Student: The target is an HPt domain-containing protein from Alphaproteobacteria: MISWRCREDSMMLELQDLVQRLEATGRQILETPTQLDLHRDLLQLIHQISVLARAPDLPLFLRSGAKDIETSAVRVARTLEAPASPDLAEIVREMQASLEALRSAIERGRA

The starting binder is a nanobody: QVQLVESGGGLVQPGGSLRLSCAASGFTINNAYMAWFRQAPGKEREGVSWLFAKFDISTYVDSVKDRFTISRHNANNTVYLQMNMLKPEDTAIYYCAANEDLASLWDAENVKYWGQGTQVTVSS

Backbone model:
């Protein structure tokens, strides 16, 4: 029981870190959307959130939010595959909204 | 035992096309991280294209973007590189690469699994 709760607390901190990094990456994409480094960073973050969203120790109340930001980040990554998409800013802001919702859920779970 | 076997290389004229294949065994490509690298004479092996198969996301170095397409066919466990508008500077040995971790596929020195390579020569 103690190790289970310690693992849940650790996963919430890891998820909080991923949320912060995805938020920062989203802002950078809006500024300079054609950089290969940003695309690579986003793909690595998608990998990390994909693993965490399916971890058995992730608290259940965070799973839907984690999957939502995974879906949103994938949409951003696919939009970046095509040159000069007119929808990029809207899609990035949708990801940012999902990230804000998840951050609020994490904060409520930590209180 | 992971094995990657490339095929489809050859001699082609500038402006031509080739399709490389990488048959994978020992794992399924459905959710894998796959890449193509190339090594030109006297140069270091460099990444060309990457496939995050789980989400069907691909990325390319700028020099091949819009000319090369990475794809896959899950039923035969094979990854492809369609190379169009070939130029003499595309001449290289092309290698299929795989790893369990996407971060390890960005640079050749971190790649865990390599194929044997297939030669592509673009010459008039």
């Amino acid at each position: 029981m103690i190790s289970w709760r310690c693992r849940e607390d650790s996963m919430m901190l890891e998820l909080q870190d991923l949320v912060q990094r995805l938020e920062a990456t989203g802002r950078q994409i809006l500024e300079t959307p054609t950089q290969l480094d940003l695309h690579r960073d986003l793909l690595q973050l998608i990998h990390q959130i994909s693993v965490l969203a399916r971890a058995p120790d992730l608290p259940l109340f965070l799973r839907s939010g984690a999957k939502d930001i995974e879906t949103s980040a994938v949409r951003v990554a696919r939009t970046l595959e095509a040159p000069a998409s007119p929808d990029l800013a809207e899609i990035v802001r949708e990801m940012q909204a999902s990230l804000e919702a998840l951050r609020s859920a994490i904060e409520r779970g930590r209180a | 035992q992971v094995q990657l076997v490339e095929s489809g290389g050859g001699l082609v004229q500038p402006g031509g096309s080739l399709r490389l294949s990488c048959a994978a065994s020992g794992f399924t490509i459905n959710n894998a991280y796959m890449a193509w690298f190339r090594q030109a004479p006297g140069k270091e092996r460099e990444g060309v294209s990457w496939l995050f198969a789980k989400f069907d996301i691909s990325t390319y170095v700028d020099s091949v973007k819009d000319r090369f397409t990475i794809s896959r066919h899950n039923a035969n466990n094979t990854v492809y590189l369609q190379m169009n508008m070939l130029k003499p500077e595309d001449t290289a040995i092309y290698y299929c690469a795989a790893n369990e971790d996407l971060a390890s596929l960005w640079d050749a020195e971190n790649v865990k699994y390599w194929g044997q390579g297939t030669q592509v020569t673009v010459s008039s």

Where do they meet?

Tutor: On the target's helices, along L36 to R54 and E70 to E81, numbering each chain sequentially. The binder's CDR1 places Y33 against target H47. In CDR2, F52, F55 and I57 cover a largely nonpolar patch including target L43, I46, V74 and A77. From CDR3, L102 and W106 also reach L43. All structures and outcomes here come from a predictive model's reading of the interface, not from measurement.

Student: What happens with D101→Q and W106→E in the binder?

Tutor: Predicted affinity falls sharply. D101 only grazes target Q44 and H47, while W106 rests against R40 and L43. The variant has no reliable pose, so its contacts are unknown. Replacing a broad ring with a charge beside leucine is a plausible cause, but the substitutions are not separated.

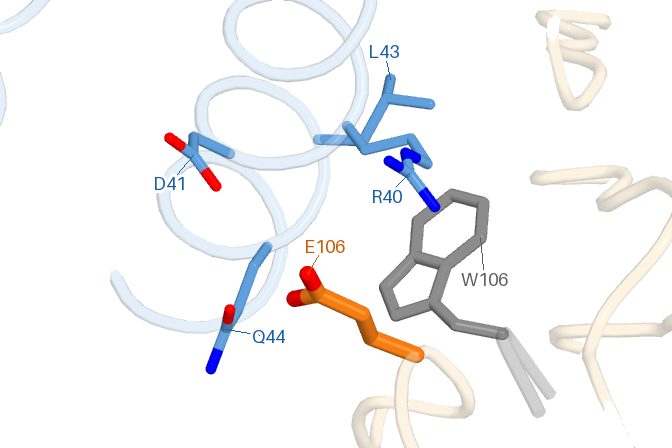
W106→E near target R40, D41, L43 and Q44, with the old side chain gray, the new one orange and target residues blue. In every panel, a dashed line is a polar contact in that particular model; the description keeps to bonds found in a majority of the models.

Student: And D56→Y with L102→S?

Tutor: Predicted affinity is much lower. Position 56 keeps its hydrogen bond to target R78, which uses the backbone. Small, polar S102 loses the leucine's contact with target L43. Binder F52 trades I46 and H47 for L43, and A103 loses its backbone bond to Q44. Lost nonpolar cover may matter, though either substitution could be responsible.

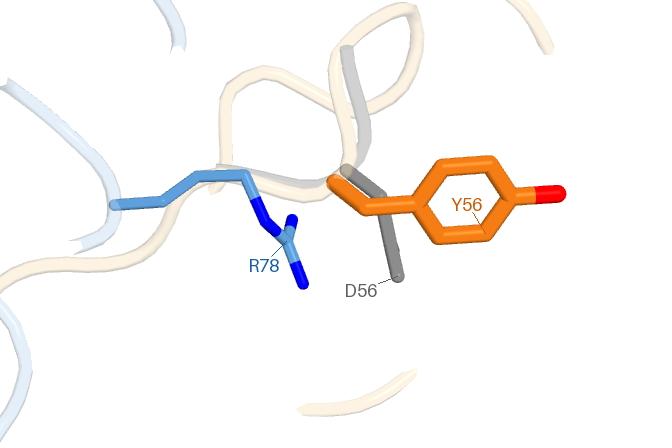
D56→Y beside target R78.

Student: What about F52→H alone?

Tutor: Predicted affinity falls steeply. F52 lies against target I46 and H47, and with histidine the model cannot settle on a pose. A smaller, more polar ring probably suits that surface poorly.

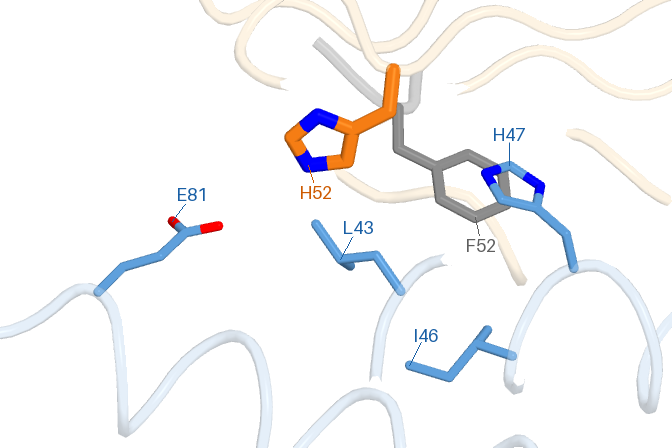
F52→H with target L43, I46, H47 and E81.

Student: How does Y33→G fare?

Tutor: Predicted affinity is lower. The tyrosine both leans on target H47 and hydrogen-bonds to it, and glycine does neither. Binder A103 also loses its bond to Q44. The side chain seems useful, though this cannot tell us whether the ring or the hydroxyl matters.

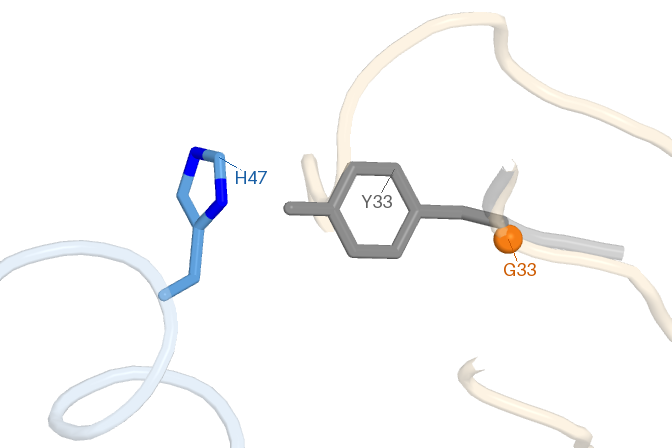
Y33→G beside target H47.

Student: What about Y33→F with D101→N?

Tutor: Predicted affinity rises, and this becomes the current lead. F33 stays against target H47 without the hydrogen bond, suggesting that the ring is the useful part. N101 removes a negative charge and makes no lasting target contact, where aspartate brushed Q44 and H47. Binder I57 shifts from V74 to R78. Neither substitution can take the credit alone.

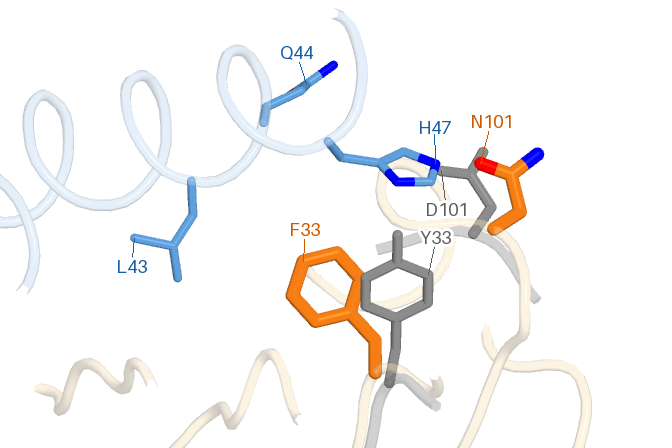
Y33→F and D101→N with target L43, Q44 and H47.

Student: What does L105→S do to that lead?

Tutor: It brings a large fall in predicted affinity. L105 has no stable target contact, and serine only skims Q44. Binder F55 loses target S50, while I57 gains E81 and T59 gains H39. These shifts hardly explain the loss; perhaps the leucine supports the shape of CDR3.

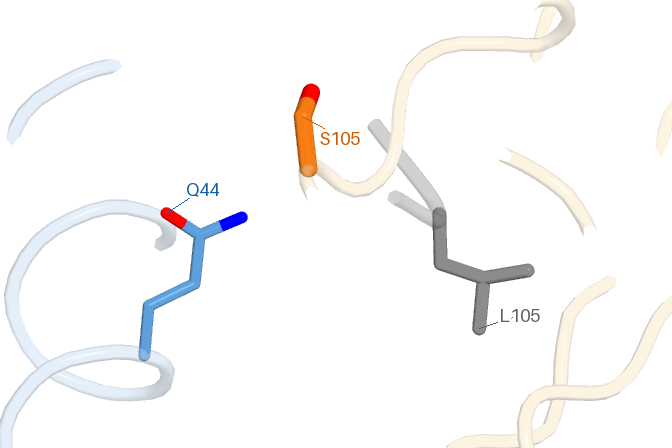
L105→S near target Q44, with the old binder laid onto the new pose.

Student: And F52→W with L102→Y?

Tutor: Predicted affinity is far lower. W52 retains target I46 and H47. Y102 presses on Q44 and H47, where leucine now only brushes L43 and Q44, and binder D56 gains a salt bridge to R78. However, F33 loses H47, and both K54 and F55 lose target S50. The larger rings may displace their neighbours.

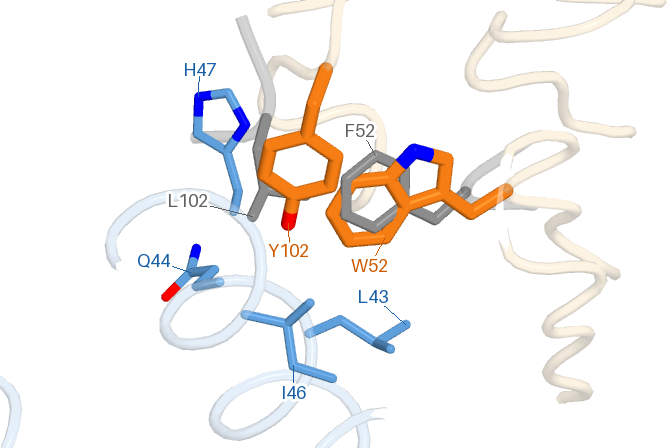
F52→W and L102→Y with target L43, Q44, I46 and H47.

Student: What comes of E109→S?

Tutor: Predicted affinity falls. Neither side chain has a sustained contact with the target, so the contacts offer no explanation. An effect on loop shape or overall charge is possible.

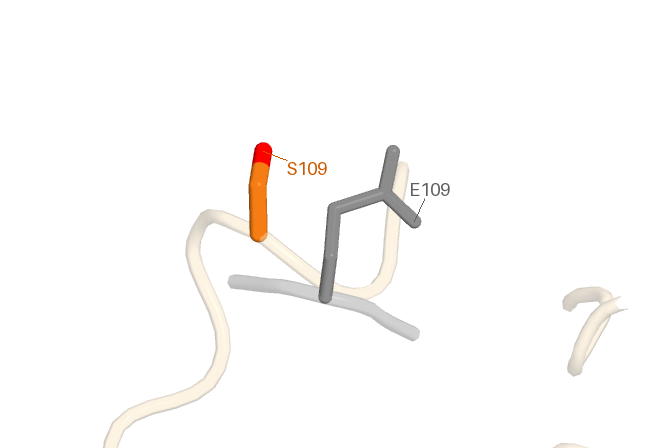
E109→S, with no target residue close enough to draw.

Student: How about F55→W and I57→Y?

Tutor: Predicted affinity is far below the current lead's. F55 fits against target I46, S50, E70 and V74, and I57 against L43, A77 and R78. With both enlarged, no dependable pose emerges. The patch may lack room for that much bulk.

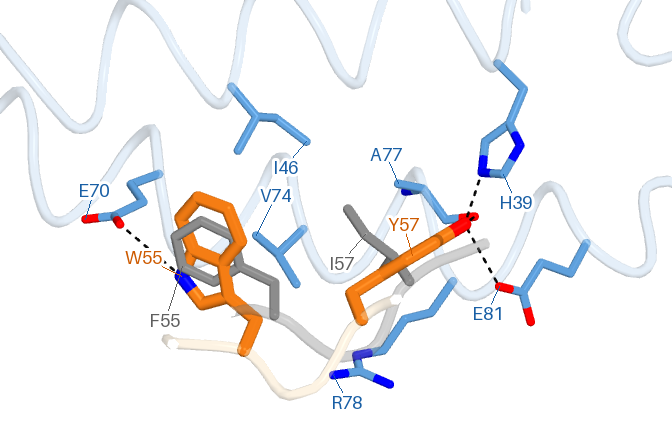
F55→W and I57→Y with target H39, I46, E70, V74, A77, R78 and E81.

Student: And K54→L with F55→Y?

Tutor: Again predicted affinity falls heavily. Leucine removes a positive charge near target R54, but gives up the lysine's hydrogen bond to target S50 and makes only glancing contacts. Y55 hydrogen-bonds to E70 and keeps V74, yet loses I46 and S50. The new hydroxyl may draw the ring off the nonpolar surface, though the loss could also come from removing the lysine.

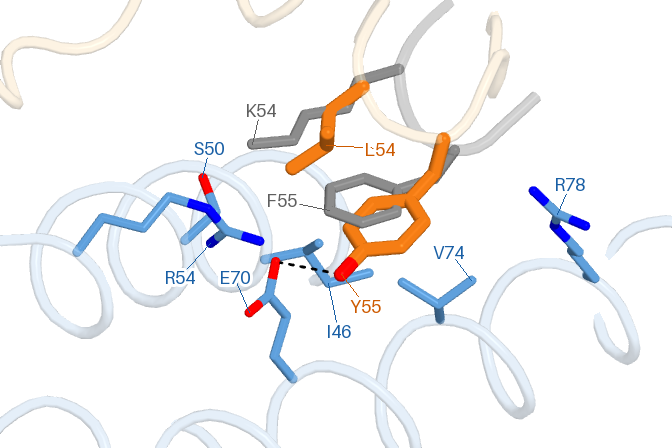
K54→L and F55→Y with target I46, S50, R54, E70, V74 and R78.

Student: What about F52→W with I57→V?

Tutor: Predicted affinity is much lower, and the pose is too uncertain to read. The current lead has F52 on target I46 and H47, and I57 on L43, A77 and R78. Tryptophan may crowd its site, or valine may fall short. Both variants containing W52 fare badly, but neither isolates it.

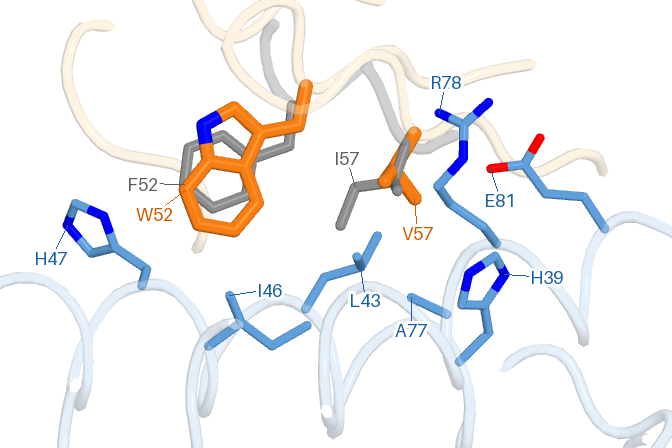
F52→W and I57→V with target H39, L43, I46, H47, A77, R78 and E81.

Student: What does L102→I change?

Tutor: Predicted affinity is higher, making this the current lead. Leucine only grazes target L43 and Q44, whereas isoleucine settles against both, and binder A103 now nestles against Q44 too. The isomers share size and nonpolar character, so the gain probably comes from shape: isoleucine branches nearer the backbone.

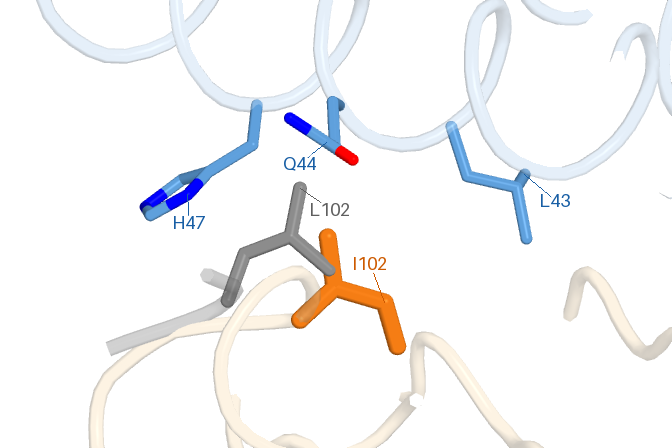
L102→I with target L43, Q44 and H47.

Student: And F33→Y with I57→L?

Tutor: Predicted affinity is essentially unchanged, so neither is kept. Y33 restores the hydrogen bond to target H47. L57 covers L43, V74 and A77, as isoleucine does in the current lead, and adds R78. Both substitutions may be neutral, or their effects may cancel.

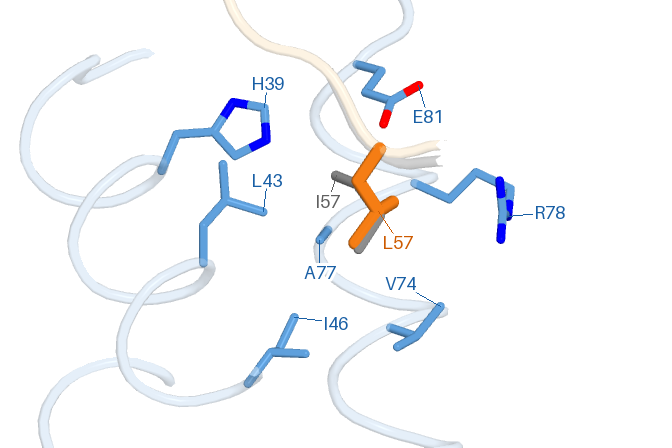
I57→L with target H39, L43, I46, V74, A77, R78 and E81.

Student: How does L105→S behave with I102 in place?

Tutor: Predicted affinity falls a long way. Neither residue at 105 holds a target contact, yet binder F33 loses H47, F55 loses target S50, and S58 loses a backbone bond to E81. Such scattered changes fit an indirect, structural role for the leucine.

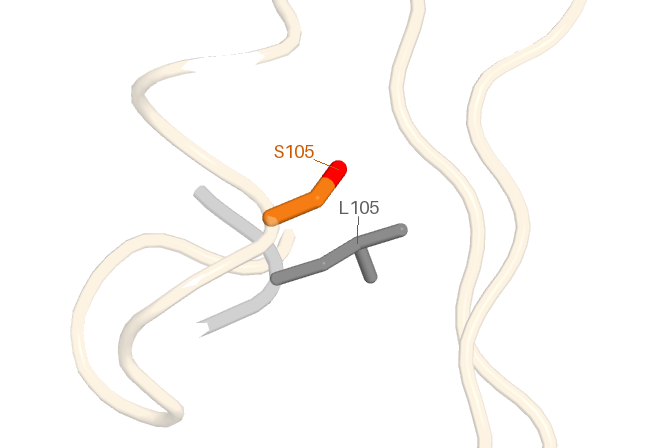
L105→S, with no target residue within drawing range.

Student: What about I57→L with S104→G?

Tutor: Predicted affinity rises, and both substitutions enter the current lead. L57 again adds target R78 to L43, V74 and A77, probably using the nonpolar stretch of the arginine. Position 104 has no regular target contact before or after, though glycine may let CDR3 bend more comfortably. Since L57 gave no net gain alongside Y33, the credit belongs to the pair.

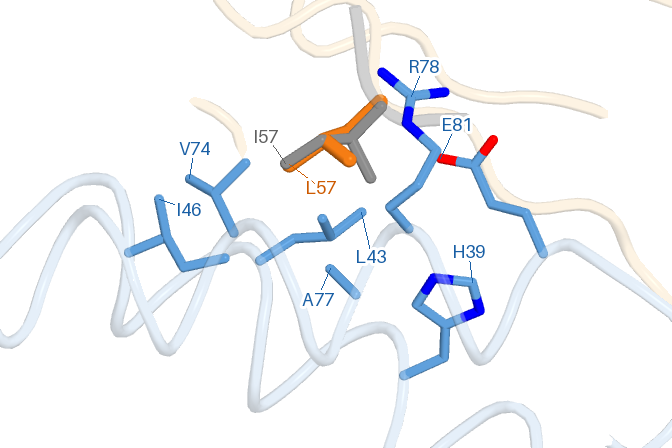
I57→L among target H39, L43, I46, V74, A77, R78 and E81.

Student: And A103→P with L105→S?

Tutor: Predicted affinity is far lower. Alanine's packing against target Q44 gives way to a backbone hydrogen bond from proline. S105 brushes Q44 and W106 gains it too, but binder T59 and I102 both lose L43. S105 causes large losses alone in earlier leads, so proline's share is unclear.

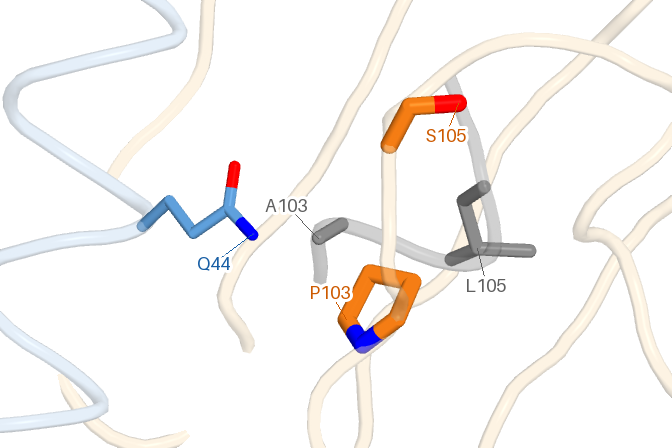
A103→P and L105→S near target Q44.

Student: What happens with A53→P and L105→S?

Tutor: Predicted affinity falls markedly. Neither position engages the target before or after, but the pose moves. Binder F33 gains L43 and Q44, and F52 gains target S50, while T59 and V61 lose L36 and I102 loses L43. Proline could strain CDR2, although the serine may be enough to cause the fall.

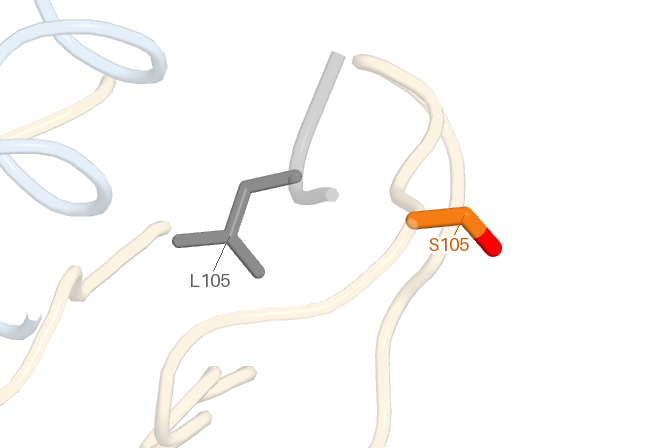
L105→S, with the old binder laid onto the new pose and no target residue near enough to draw.

Student: And E100→R with L105→S?

Tutor: There is a large fall in predicted affinity. Position 100 only skims target H47 with either charge, and 105 still has no firm contact. Binder I102 loses L43 and Q44, and A103 loses Q44, while F33 picks up both and F52 gains target S50. CDR3 appears to loosen, but the charge reversal cannot be judged apart from S105.

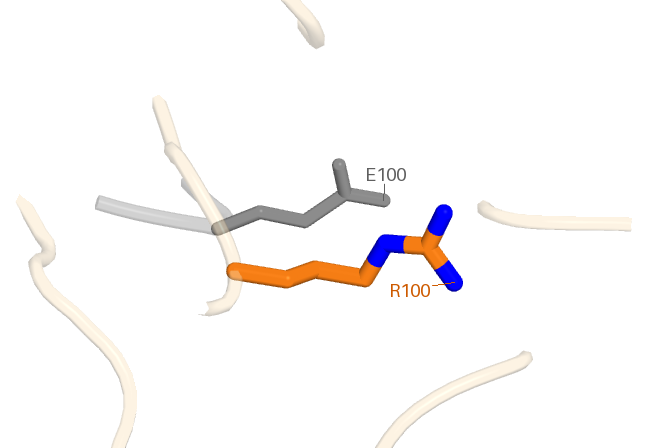
E100→R, with no target residue close enough to show.

Student: Which design is best overall?

Tutor: The one carrying Y33→F, I57→L, D101→N, L102→I and S104→G. Its predicted affinity is far higher than the starting binder's, and its interface is modelled with confidence.

Its sequence is: QVQLVESGGGLVQPGGSLRLSCAASGFTINNAFMAWFRQAPGKEREGVSWLFAKFDLSTYVDSVKDRFTISRHNANNTVYLQMNMLKPEDTAIYYCAANENIAGLWDAENVKYWGQGTQVTVSS

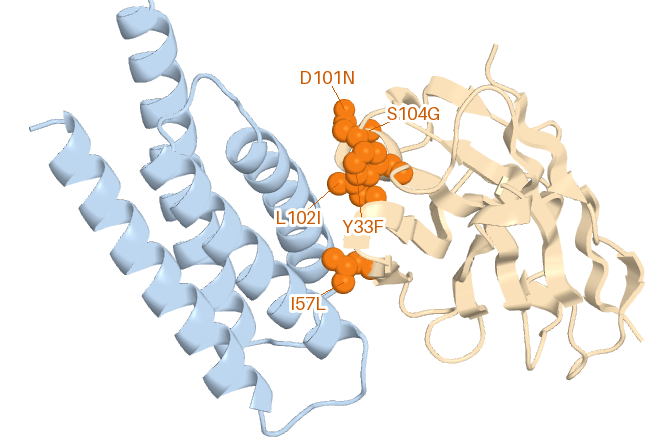
The whole final complex, with the target pale blue, the binder pale orange and side chains that differ from the start as orange spheres.

Student: So what does this target want from a binder?

Tutor: The predictions favor closely fitted nonpolar side chains. That means a ring at binder position 33 against target H47, phenylalanine at 52 against I46 and H47, and phenylalanine at 55 across I46, S50, E70 and V74. Leucine or isoleucine suits 57, over target L43, V74 and A77, and isoleucine suits 102, against L43 and Q44. The best design also keeps W106 on target R40 and L43, with binder W50 touching R40 and V61 touching L36. At the edges, T59 hydrogen-bonds to target H39, and the CDR2 backbone bonds to R78 and E81.

The predictions disfavor histidine at 52, glycine at 33 and serine at 109 or especially 105, even though those last two positions lie outside the direct interface. Variants with bulkier rings at 52, 55, 57 or 102 also fare poorly, though always as paired substitutions. An added hydrogen bond or salt bridge does not rescue predicted affinity in the variants that lose the surrounding fit.